Engineer: A lone phenylalanine is the only aromatic residue in this largely helical site on an ArsR/SmtB family transcription factor from Pseudomonadota. The target sequence is: MTEFLLMLSALSHETRLETFRLLVTEMPLGLPAGEIARRLGTVSTTMSTHLGILERARLIASRRTGRSIIYTASLGTMQELIVYLLKDCCKGDPTSCATVTAMLATATAPGEAETAPIQN

The starting design, a 64-residue minibinder, is: GSSEESEREAFRLLADLLGIYIEVLDREIRELKERGASDEELEEAYRKSRIVRSLLRAAMRRAQ

In silico complex, binder last:
Amino acid sequence: MTEFLLMLSALSHETRLETFRLLVTEMPLGLPAGEIARRLGTVSTTMSTHLGILERARLIASRRTGRSIIYTASLGTMQELIVYLLKDCCKGDPTSCATVTAMLATATAPGEAETAPIQN
Amino acid sequence: GSSEESEREAFRLLADLLGIYIEVLDREIRELKERGASDEELEEAYRKSRIVRSLLRAAMRRAQ
């Protein structure tokens, strides 16, 4: 419950949603903060704040690669959020949503490689 | 906002996420084709894509 509120809050900002969309496009490699800031036209200190909010919500993860910190999108977290949102929207048709919810839940296990996404 | 406006906003976010997930599935299908995956693997990926696209259309209607 509380984690889903963090995810909803994190994506309820235009720059953060666009950051997440960009990082999904750049899977599996990800991007450093400076490149994300450059592509979105966002000041570096503001971008650092947005990345912190997204990371706290587990929508993105960071790793050190040499001298750089690289951010990647978390498809597993996105799928969890989709399932959560579908649960509310499917109260009138629980059979269809139960089928889709089960499909999404089995498609992603923690620690498995995720298919590289394309949104753009 | 109203309760109805909050519901529309939730469906807008859901539609955005489903759109992102469709791009992931489309890339998966292209990669399966490139590596010569079995007909069974391809049909499962196509089935998943069809279901998610149907949900996207429904979410977009509810977001209006």
């Amino acid at each position: 419950m509380t984690e889903f509120l963090l995810m909803l809050s994190a994506l309820s900002h235009e720059t953060r949603l666009e950051t997440f969309r960009l990082l999904v496009t750049e899977m599996p490699l990800g991007l450093p903060a400076g490149e994300i800031a450059r592509r979105l036209g966002t000041v570096s200190t503001t971008m650092s704040t947005h990345l912190g909010i997204l990371e706290r919500a587990r929508l993105i993860a960071s790793r050190r690669t040499g001298r750089s910190i690289i951010y990647t999108a978390s498809l597993g977290t996105m799928q969890e959020l989709i399932v959560y949102l579908l649960k509310d929207c499917c109260k009138g048709d629980p059979t269809s949503c139960a089928t889709v919810t089960a499909m999404l839940a089995t498609a992603t296990a923690p620690g498995e490689a995720e298919t590289a996404p394309i949104q753009n | 906002g109203s309760s109805e406006e909050s519901e529309r906003e939730a469906f807008r976010l859901l539609a955005d996420l489903l759109g992102i997930y469709i791009e992931v599935l489309d890339r998966e299908i292209r990669e399966l084709k490139e590596r010569g995956a079995s007909d069974e693997e391809l049909e499962e990926a196509y089935r998943k894509s069809r279901i998610v696209r149907s949900l996207l259309r429904a979410a977009m209607r509810r977001a209006q």

Analyst: Every structure and outcome here comes from computation, with no assay behind it. Each variant is compared with the baseline, the best design so far, and only an improvement carries forward.

Engineer: Binder Lys48, in helix 2, rests against target Met103. Does Lys48 to Glu improve or worsen binding?

Analyst: Neither; the prediction looks neutral. Glutamate still rests against Met103, suggesting that this contact depends little on charge.

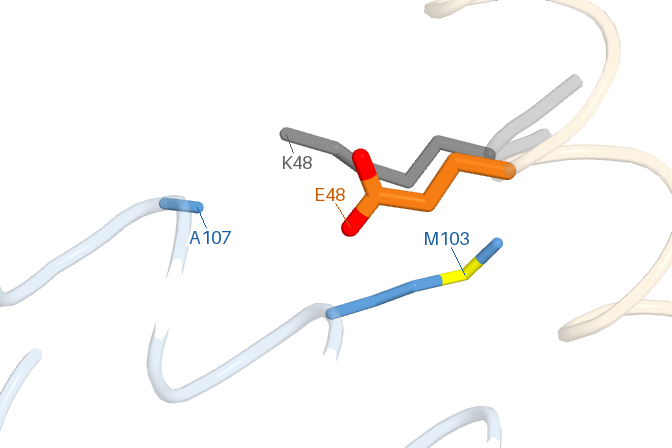
Lys48 to Glu is shown with target Met103 and Ala107, the old side chain gray, the new one orange and target residues blue. Each close-up shows one of several predicted models, with close polar atoms joined by dashes; the description keeps to bonds found in a majority of the models.

Engineer: Binder Glu28, in helix 1, has no consistent target contact. Does Glu28 to Pro make the binder stickier?

Analyst: No, it is predicted to be about equally sticky. Proline finds no steady partner either, though binder Tyr21 gains contact with target Ile82, and binder Val52 with target Met103. Proline often disrupts helices, but seems tolerated here.

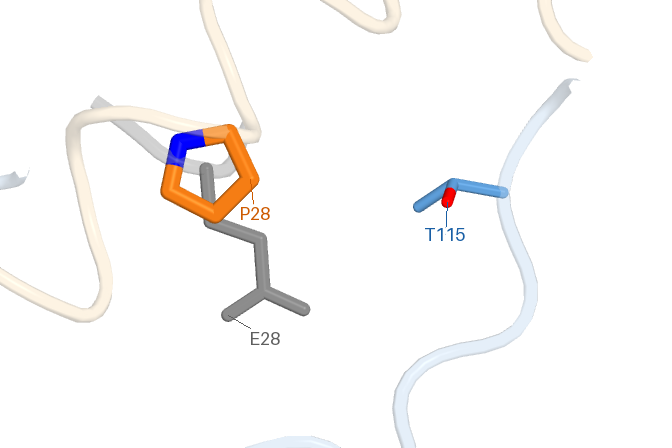
Glu28 to Pro is shown with target Thr115.

Engineer: Binder Leu18, in helix 1, leans on target Ile82. Does Leu18 to Arg leave binding unchanged?

Analyst: No, predicted binding drops sharply, and the binder can no longer be placed reliably. The likely cause is the cost of burying a charge against a hydrophobic surface.

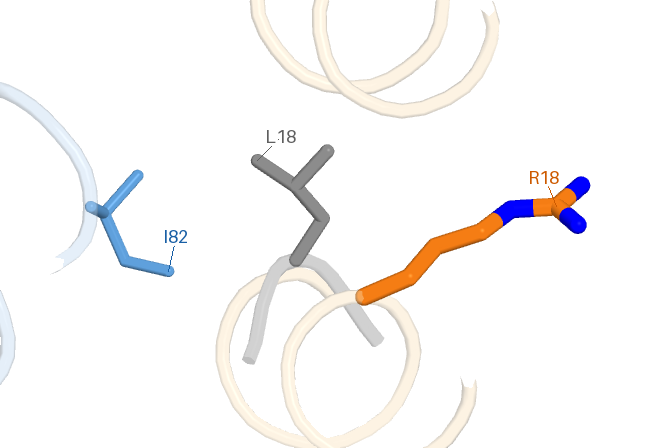
Leu18 to Arg is shown with target Ile82.

Engineer: Binder Arg27, in helix 1, hydrogen-bonds to the backbone of target Met27. Does Arg27 to Tyr undermine what the baseline does well?

Analyst: Yes, predicted binding weakens. Tyrosine only grazes target Met27 and Pro28, and binder Leu13 loses target Leu11. Arginine's flexible reach probably delivers a hydrogen bond that the rigid ring cannot.

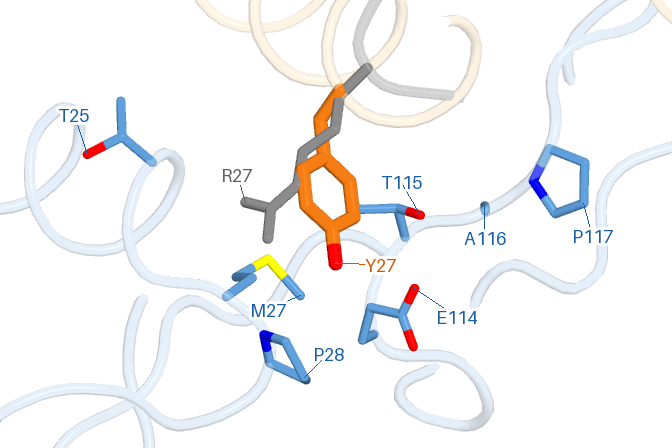
Arg27 to Tyr is shown with target residues including Thr25, Met27 and Pro28.

Engineer: Binder Ala10, in helix 1, just brushes target Leu85. Is Ala10 to His better or worse for binding?

Analyst: Better, by prediction, so His10 joins the baseline. Histidine sits firmly against Leu85, and its ring probably fills space that alanine's methyl group leaves open.

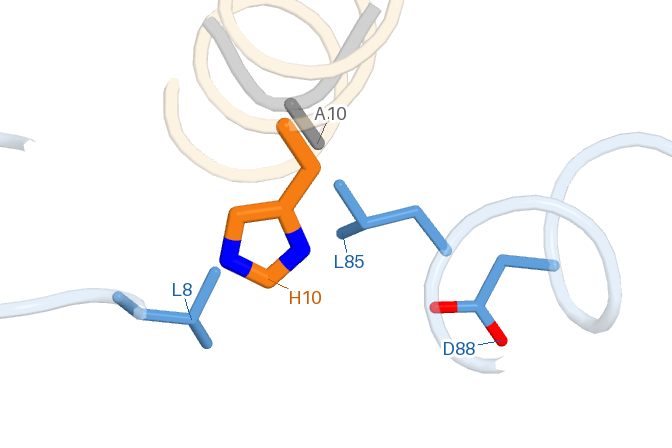
Ala10 to His is shown with target Leu8, Leu85 and Asp88.

Engineer: Binder Ile20, in helix 1, nestles among target Phe20, Arg21, Val24 and Met78. Does Ile20 to Val make the binder stickier?

Analyst: No, it is modelled as less sticky. Valine loses target Phe20 while keeping the other partners, and the binder shifts position. Being a carbon shorter, it apparently cannot reach the ring.

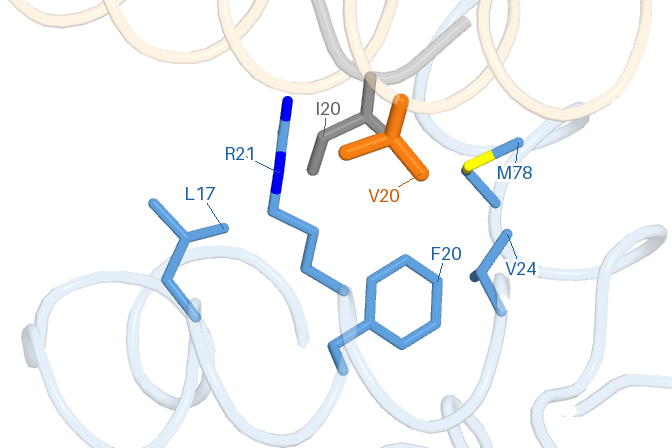
Ile20 to Val is shown with target Leu17, Phe20, Arg21, Val24 and Met78.

Engineer: Binder Ile51, in helix 2, lies against target Met103. Does Ile51 to Leu leave binding unchanged?

Analyst: Yes, predicted binding is essentially unchanged. Leucine keeps that contact, which seems to accept either branching pattern in a hydrophobic side chain of this size.

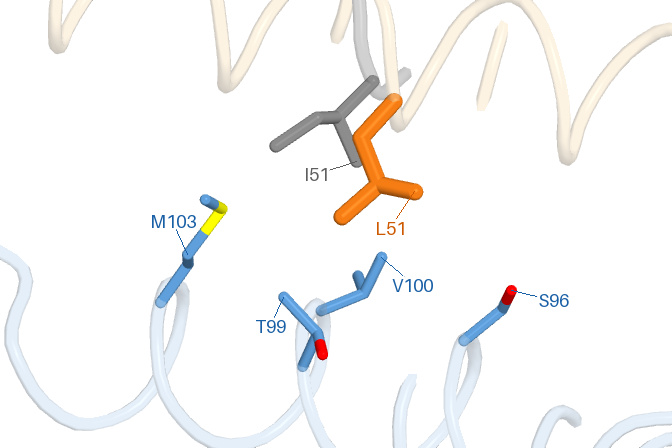
Ile51 to Leu is shown with target Ser96, Thr99, Val100 and Met103.

Engineer: Binder Val52, in helix 2, scarcely reaches target Met103. Does Val52 to Met undercut the baseline?

Analyst: No, it keeps pace in the prediction. Methionine settles against target Leu104 and binder Tyr21 gains a hydrogen bond to target Gln79, but binder Leu13 loses target Leu8. These changes may cancel out.

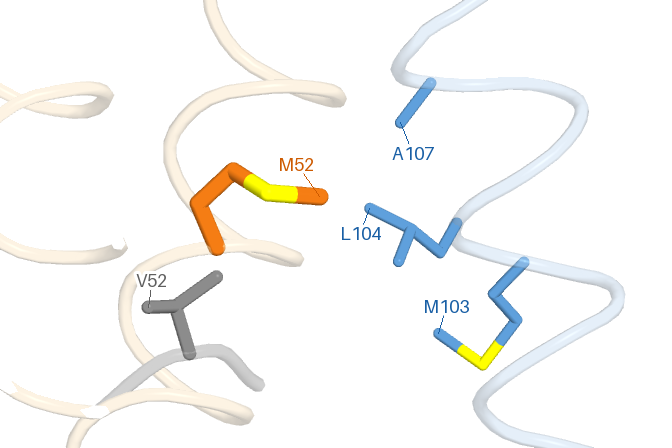
Val52 to Met is shown with target Met103, Leu104 and Ala107.

Engineer: Binder Phe11, in helix 1, contacts target Cys89. Does Phe11 to Tyr help or hurt binding?

Analyst: Neither, as computed, so Phe11 stays. Tyrosine keeps the contact and adds a hydrogen bond to the backbone of Cys89. That bond may only repay the cost of taking the hydroxyl out of water.

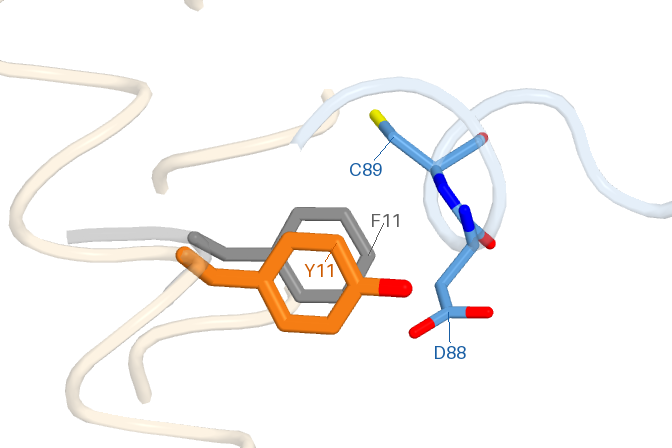
Phe11 to Tyr is shown with target Asp88 and Cys89.

Engineer: Binder Leu17, in helix 1, fits among target Met78, Leu81 and Ile82. Does Leu17 to Tyr give a stickier binder?

Analyst: No, it is predicted to be far less sticky. No reliable bound arrangement emerges, so the new contacts are unknown. A bulky ring with a polar tip probably suits this hydrophobic pocket poorly.

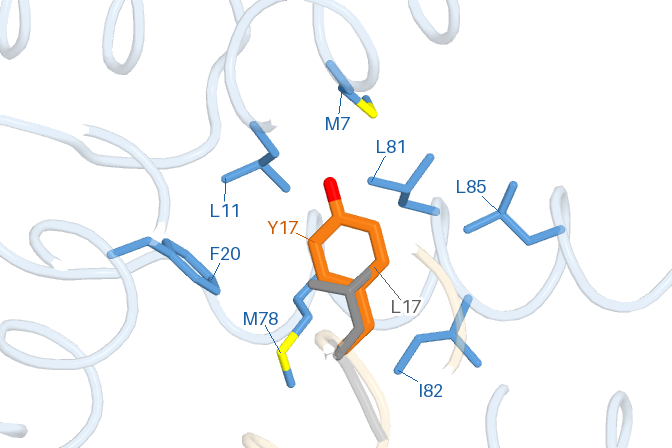
Leu17 to Tyr is laid onto the earlier design's pose, with target residues including Phe20, Met78, Leu81 and Ile82.

Engineer: Binder Ile20 touches target Phe20, Arg21, Val24 and Met78. Does binding stay the same with Ile20 to Met?

Analyst: No, predicted binding goes up, and Met20 joins His10 in the baseline. Methionine keeps the same partners. Binder Asp16 trades its contact with target Leu17 for a salt bridge to target Arg21. Binder Tyr21 gains contact with target Leu75 and a hydrogen bond to target Gln79, while binder Leu13 loses target Leu8. Given the valine result, reach seems to matter, and methionine's flexibility may let its neighbours settle better.

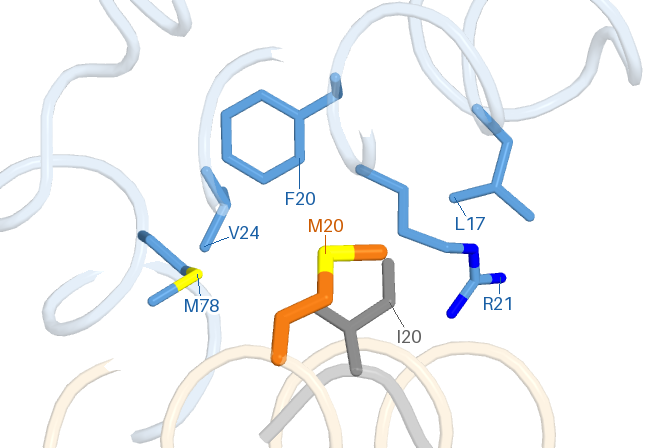
Ile20 to Met is shown with target Leu17, Phe20, Arg21, Val24 and Met78.

Engineer: Binder Leu25, in helix 1, makes no lasting contact with the target. Does Leu25 to Phe undermine the baseline?

Analyst: Yes, modelled binding is weaker. Phenylalanine makes no lasting contact either, and binder Leu55 gains target Leu86. The contacts don't explain the decline.

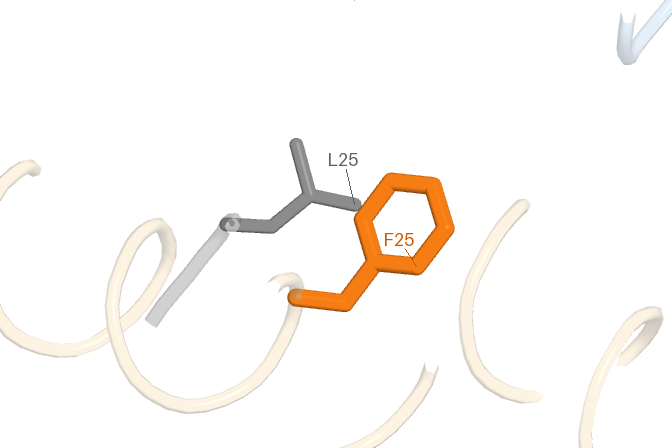
Leu25 to Phe is shown with no target residue close enough to draw.

Engineer: Binder Leu17 now touches target Phe20 as well as Met78, Leu81 and Ile82. Does Leu17 to Val improve or worsen binding?

Analyst: It worsens predicted binding. Valine keeps only target Met78 and Ile82, probably being too short to fill the pocket. Binder Leu14, Met20 and Tyr21 also lose target Ile82, Met78 and Thr108, respectively. Binder His10 gains a hydrogen bond to the backbone of target Leu85, and Tyr21 reaches Ile82, apparently without compensating.

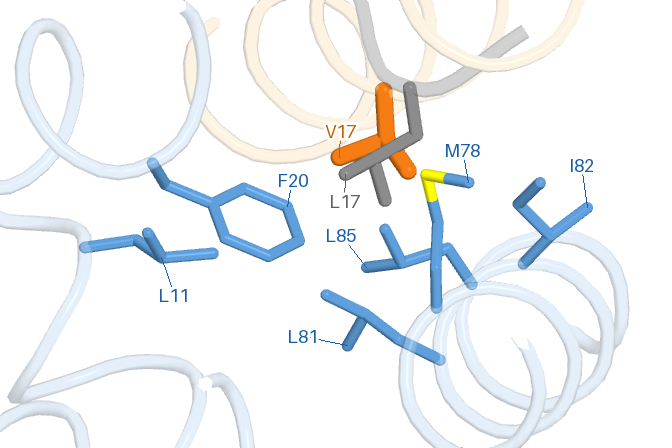
Leu17 to Val is shown with target residues including Phe20, Met78, Leu81 and Ile82.

Engineer: In this baseline, binder Arg27 hydrogen-bonds to the backbones of target Val24 and Thr25. Does Arg27 to His make the binder stickier?

Analyst: No, it is expected to be less sticky. Histidine holds no steady contact, though binder Tyr21 gains target Ile82. Shorter and mostly uncharged, it seems unable to replace arginine's bonds to the backbone, much like tyrosine.

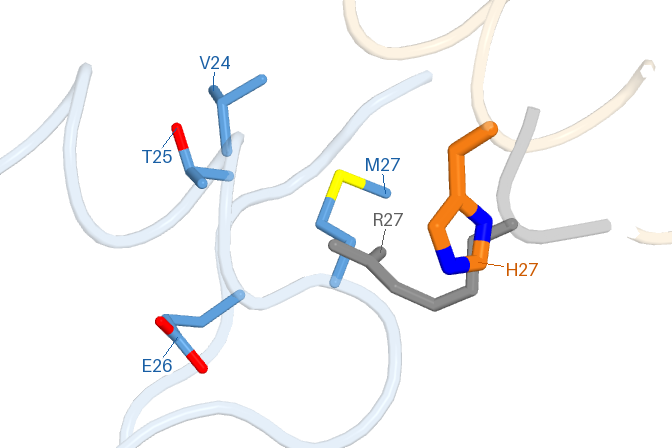
Arg27 to His is shown with target Val24, Thr25, Glu26 and Met27.

Engineer: Binder Leu14, in helix 1, sits against target Ile82, Leu85 and Leu86. Does Leu14 to Met leave binding unchanged?

Analyst: No, predicted binding falls steeply. Methionine keeps both leucines but loses Ile82, while binder Tyr21 trades target Thr108 for Ile82. Leucine's branched shape may fit better, though these modest changes hardly explain so large a drop.

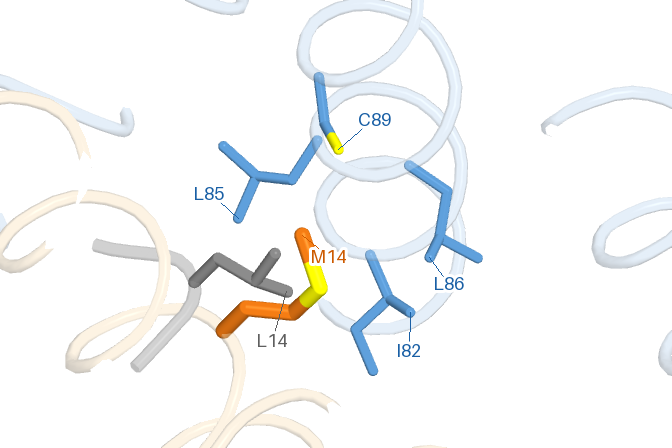
Leu14 to Met is shown with target Ile82, Leu85, Leu86 and Cys89.

Engineer: Binder Glu23, in helix 1, hydrogen-bonds to target Thr25. Does Glu23 to Gln undermine the baseline?

Analyst: No, predicted binding keeps pace, and Glu23 stays. Glutamine makes the same bond, suggesting that the charge is dispensable. Binder Arg27 gains contact with target Met27, and binder Tyr21 loses target Thr108.

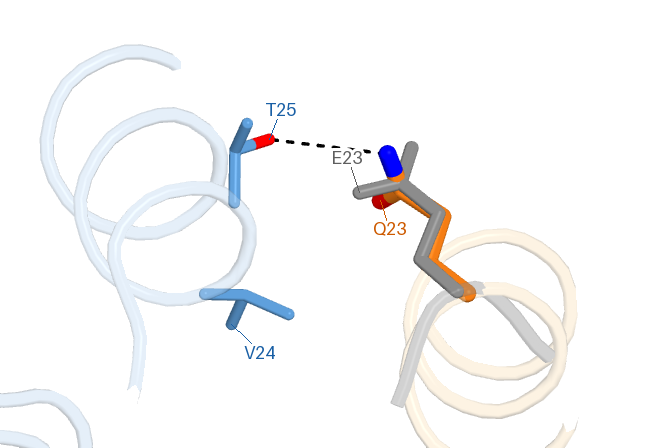
Glu23 to Gln is shown with target Val24 and Thr25.

Engineer: Binder Leu17 lies among target Phe20, Met78, Leu81 and Ile82. Is the binder stickier with Leu17 to Phe?

Analyst: No, it is computed to be far less sticky. Yet phenylalanine keeps those partners and adds target Leu11. Binder His10 also bonds to the backbone of target Leu85, and binder Tyr21 gains target Ile82 and Leu104. Against that, binder Leu13 loses target Leu11, binder Met20 loses target Met78, and binder Glu23 loses its bond to target Thr25. The ring probably crowds its neighbours out of place. With tyrosine and valine also losing ground, the pocket appears sized for leucine.

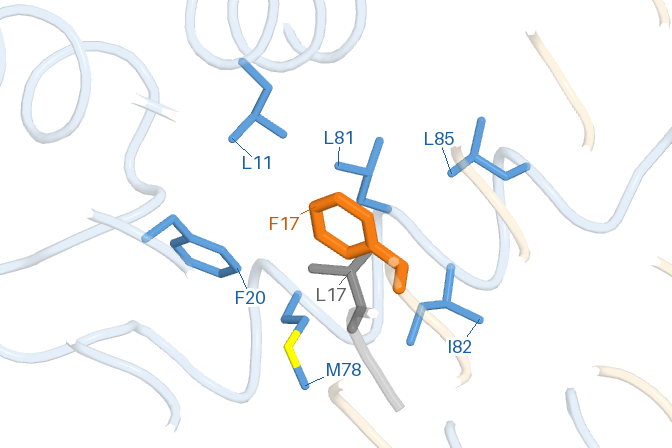
Leu17 to Phe is shown with target residues including Leu11, Phe20, Met78, Leu81 and Ile82.

Engineer: Binder Leu14 contacts target Ile82, Leu85 and Leu86. Does Leu14 to Phe undercut what the baseline does well?

Analyst: Yes, predicted binding weakens. Phenylalanine keeps both leucines and reaches target Cys89, but loses Ile82. Binder Leu13, Leu18 and Met20 lose target Leu85, Ile82 and Met78, respectively, although binder Tyr21 gains Ile82. Both substitutions at position 14 give up its contact with Ile82, suggesting that leucine's fit there matters.

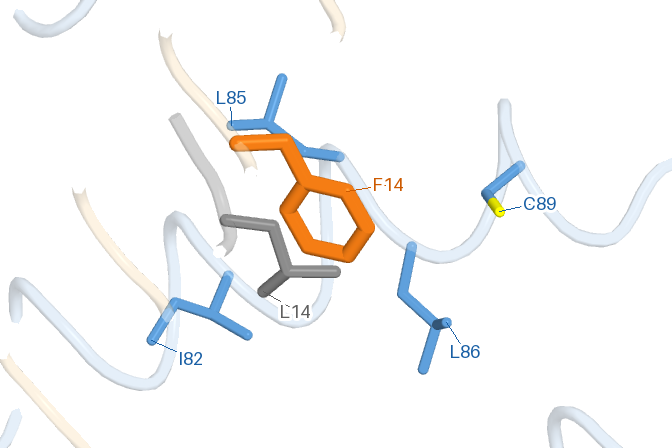
Leu14 to Phe is shown with target Ile82, Leu85, Leu86 and Cys89.

Engineer: Which design comes out best overall?

Analyst: The one carrying Ala10 to His and Ile20 to Met. It is predicted to bind far better than the start, and its interface is modelled with confidence. Its sequence is: GSSEESEREHFRLLADLLGMYIEVLDREIRELKERGASDEELEEAYRKSRIVRSLLRAAMRRAQ

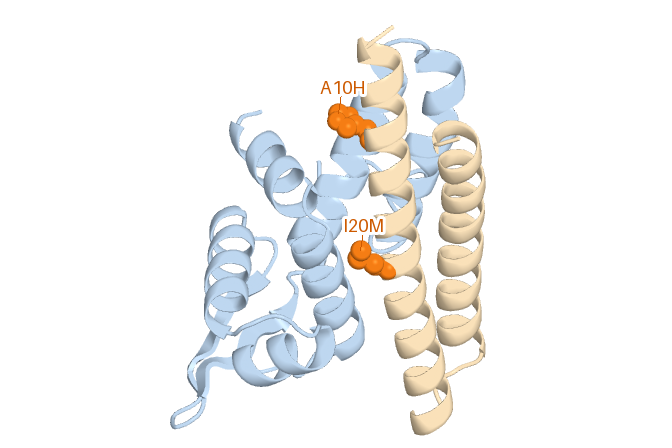
The final complex is shown with the target pale blue, the binder pale orange and the substituted side chains, His10 and Met20, as orange spheres.

Engineer: What does this target want from a binder?

Analyst: The predictions favor a closely fitted hydrophobic face on helix 1. Binder Leu14, Leu17 and Leu18 gather around target Ile82, with leucine preferred over every alternative tried. Position 20 favors a long, flexible methionine reaching target Phe20. Position 10 favors histidine, which in the final design meets target Leu85 and hydrogen-bonds to target Asp88. Binder Phe11, Leu13, Tyr21 and Val24 extend this face.

Polar contacts line the edge. Binder Arg27 bonds to the target backbone and is favored over either ring tried, while binder Asp16, Tyr21 and Glu23 pair with target Arg21, Gln79 and Thr25, respectively. Helix 2 seems more forgiving, tolerating the substitutions at 48, 51 and 52.

The predictions disfavor arginine at binder position 18, aromatic rings at 14 or 17, methionine at 14, and shrinking 17 or 20 to valine. They also disfavor phenylalanine at 25, despite its lack of steady target contact. Overall, they favor side chains that match the available space, since extra contacts alone do not ensure better predicted binding.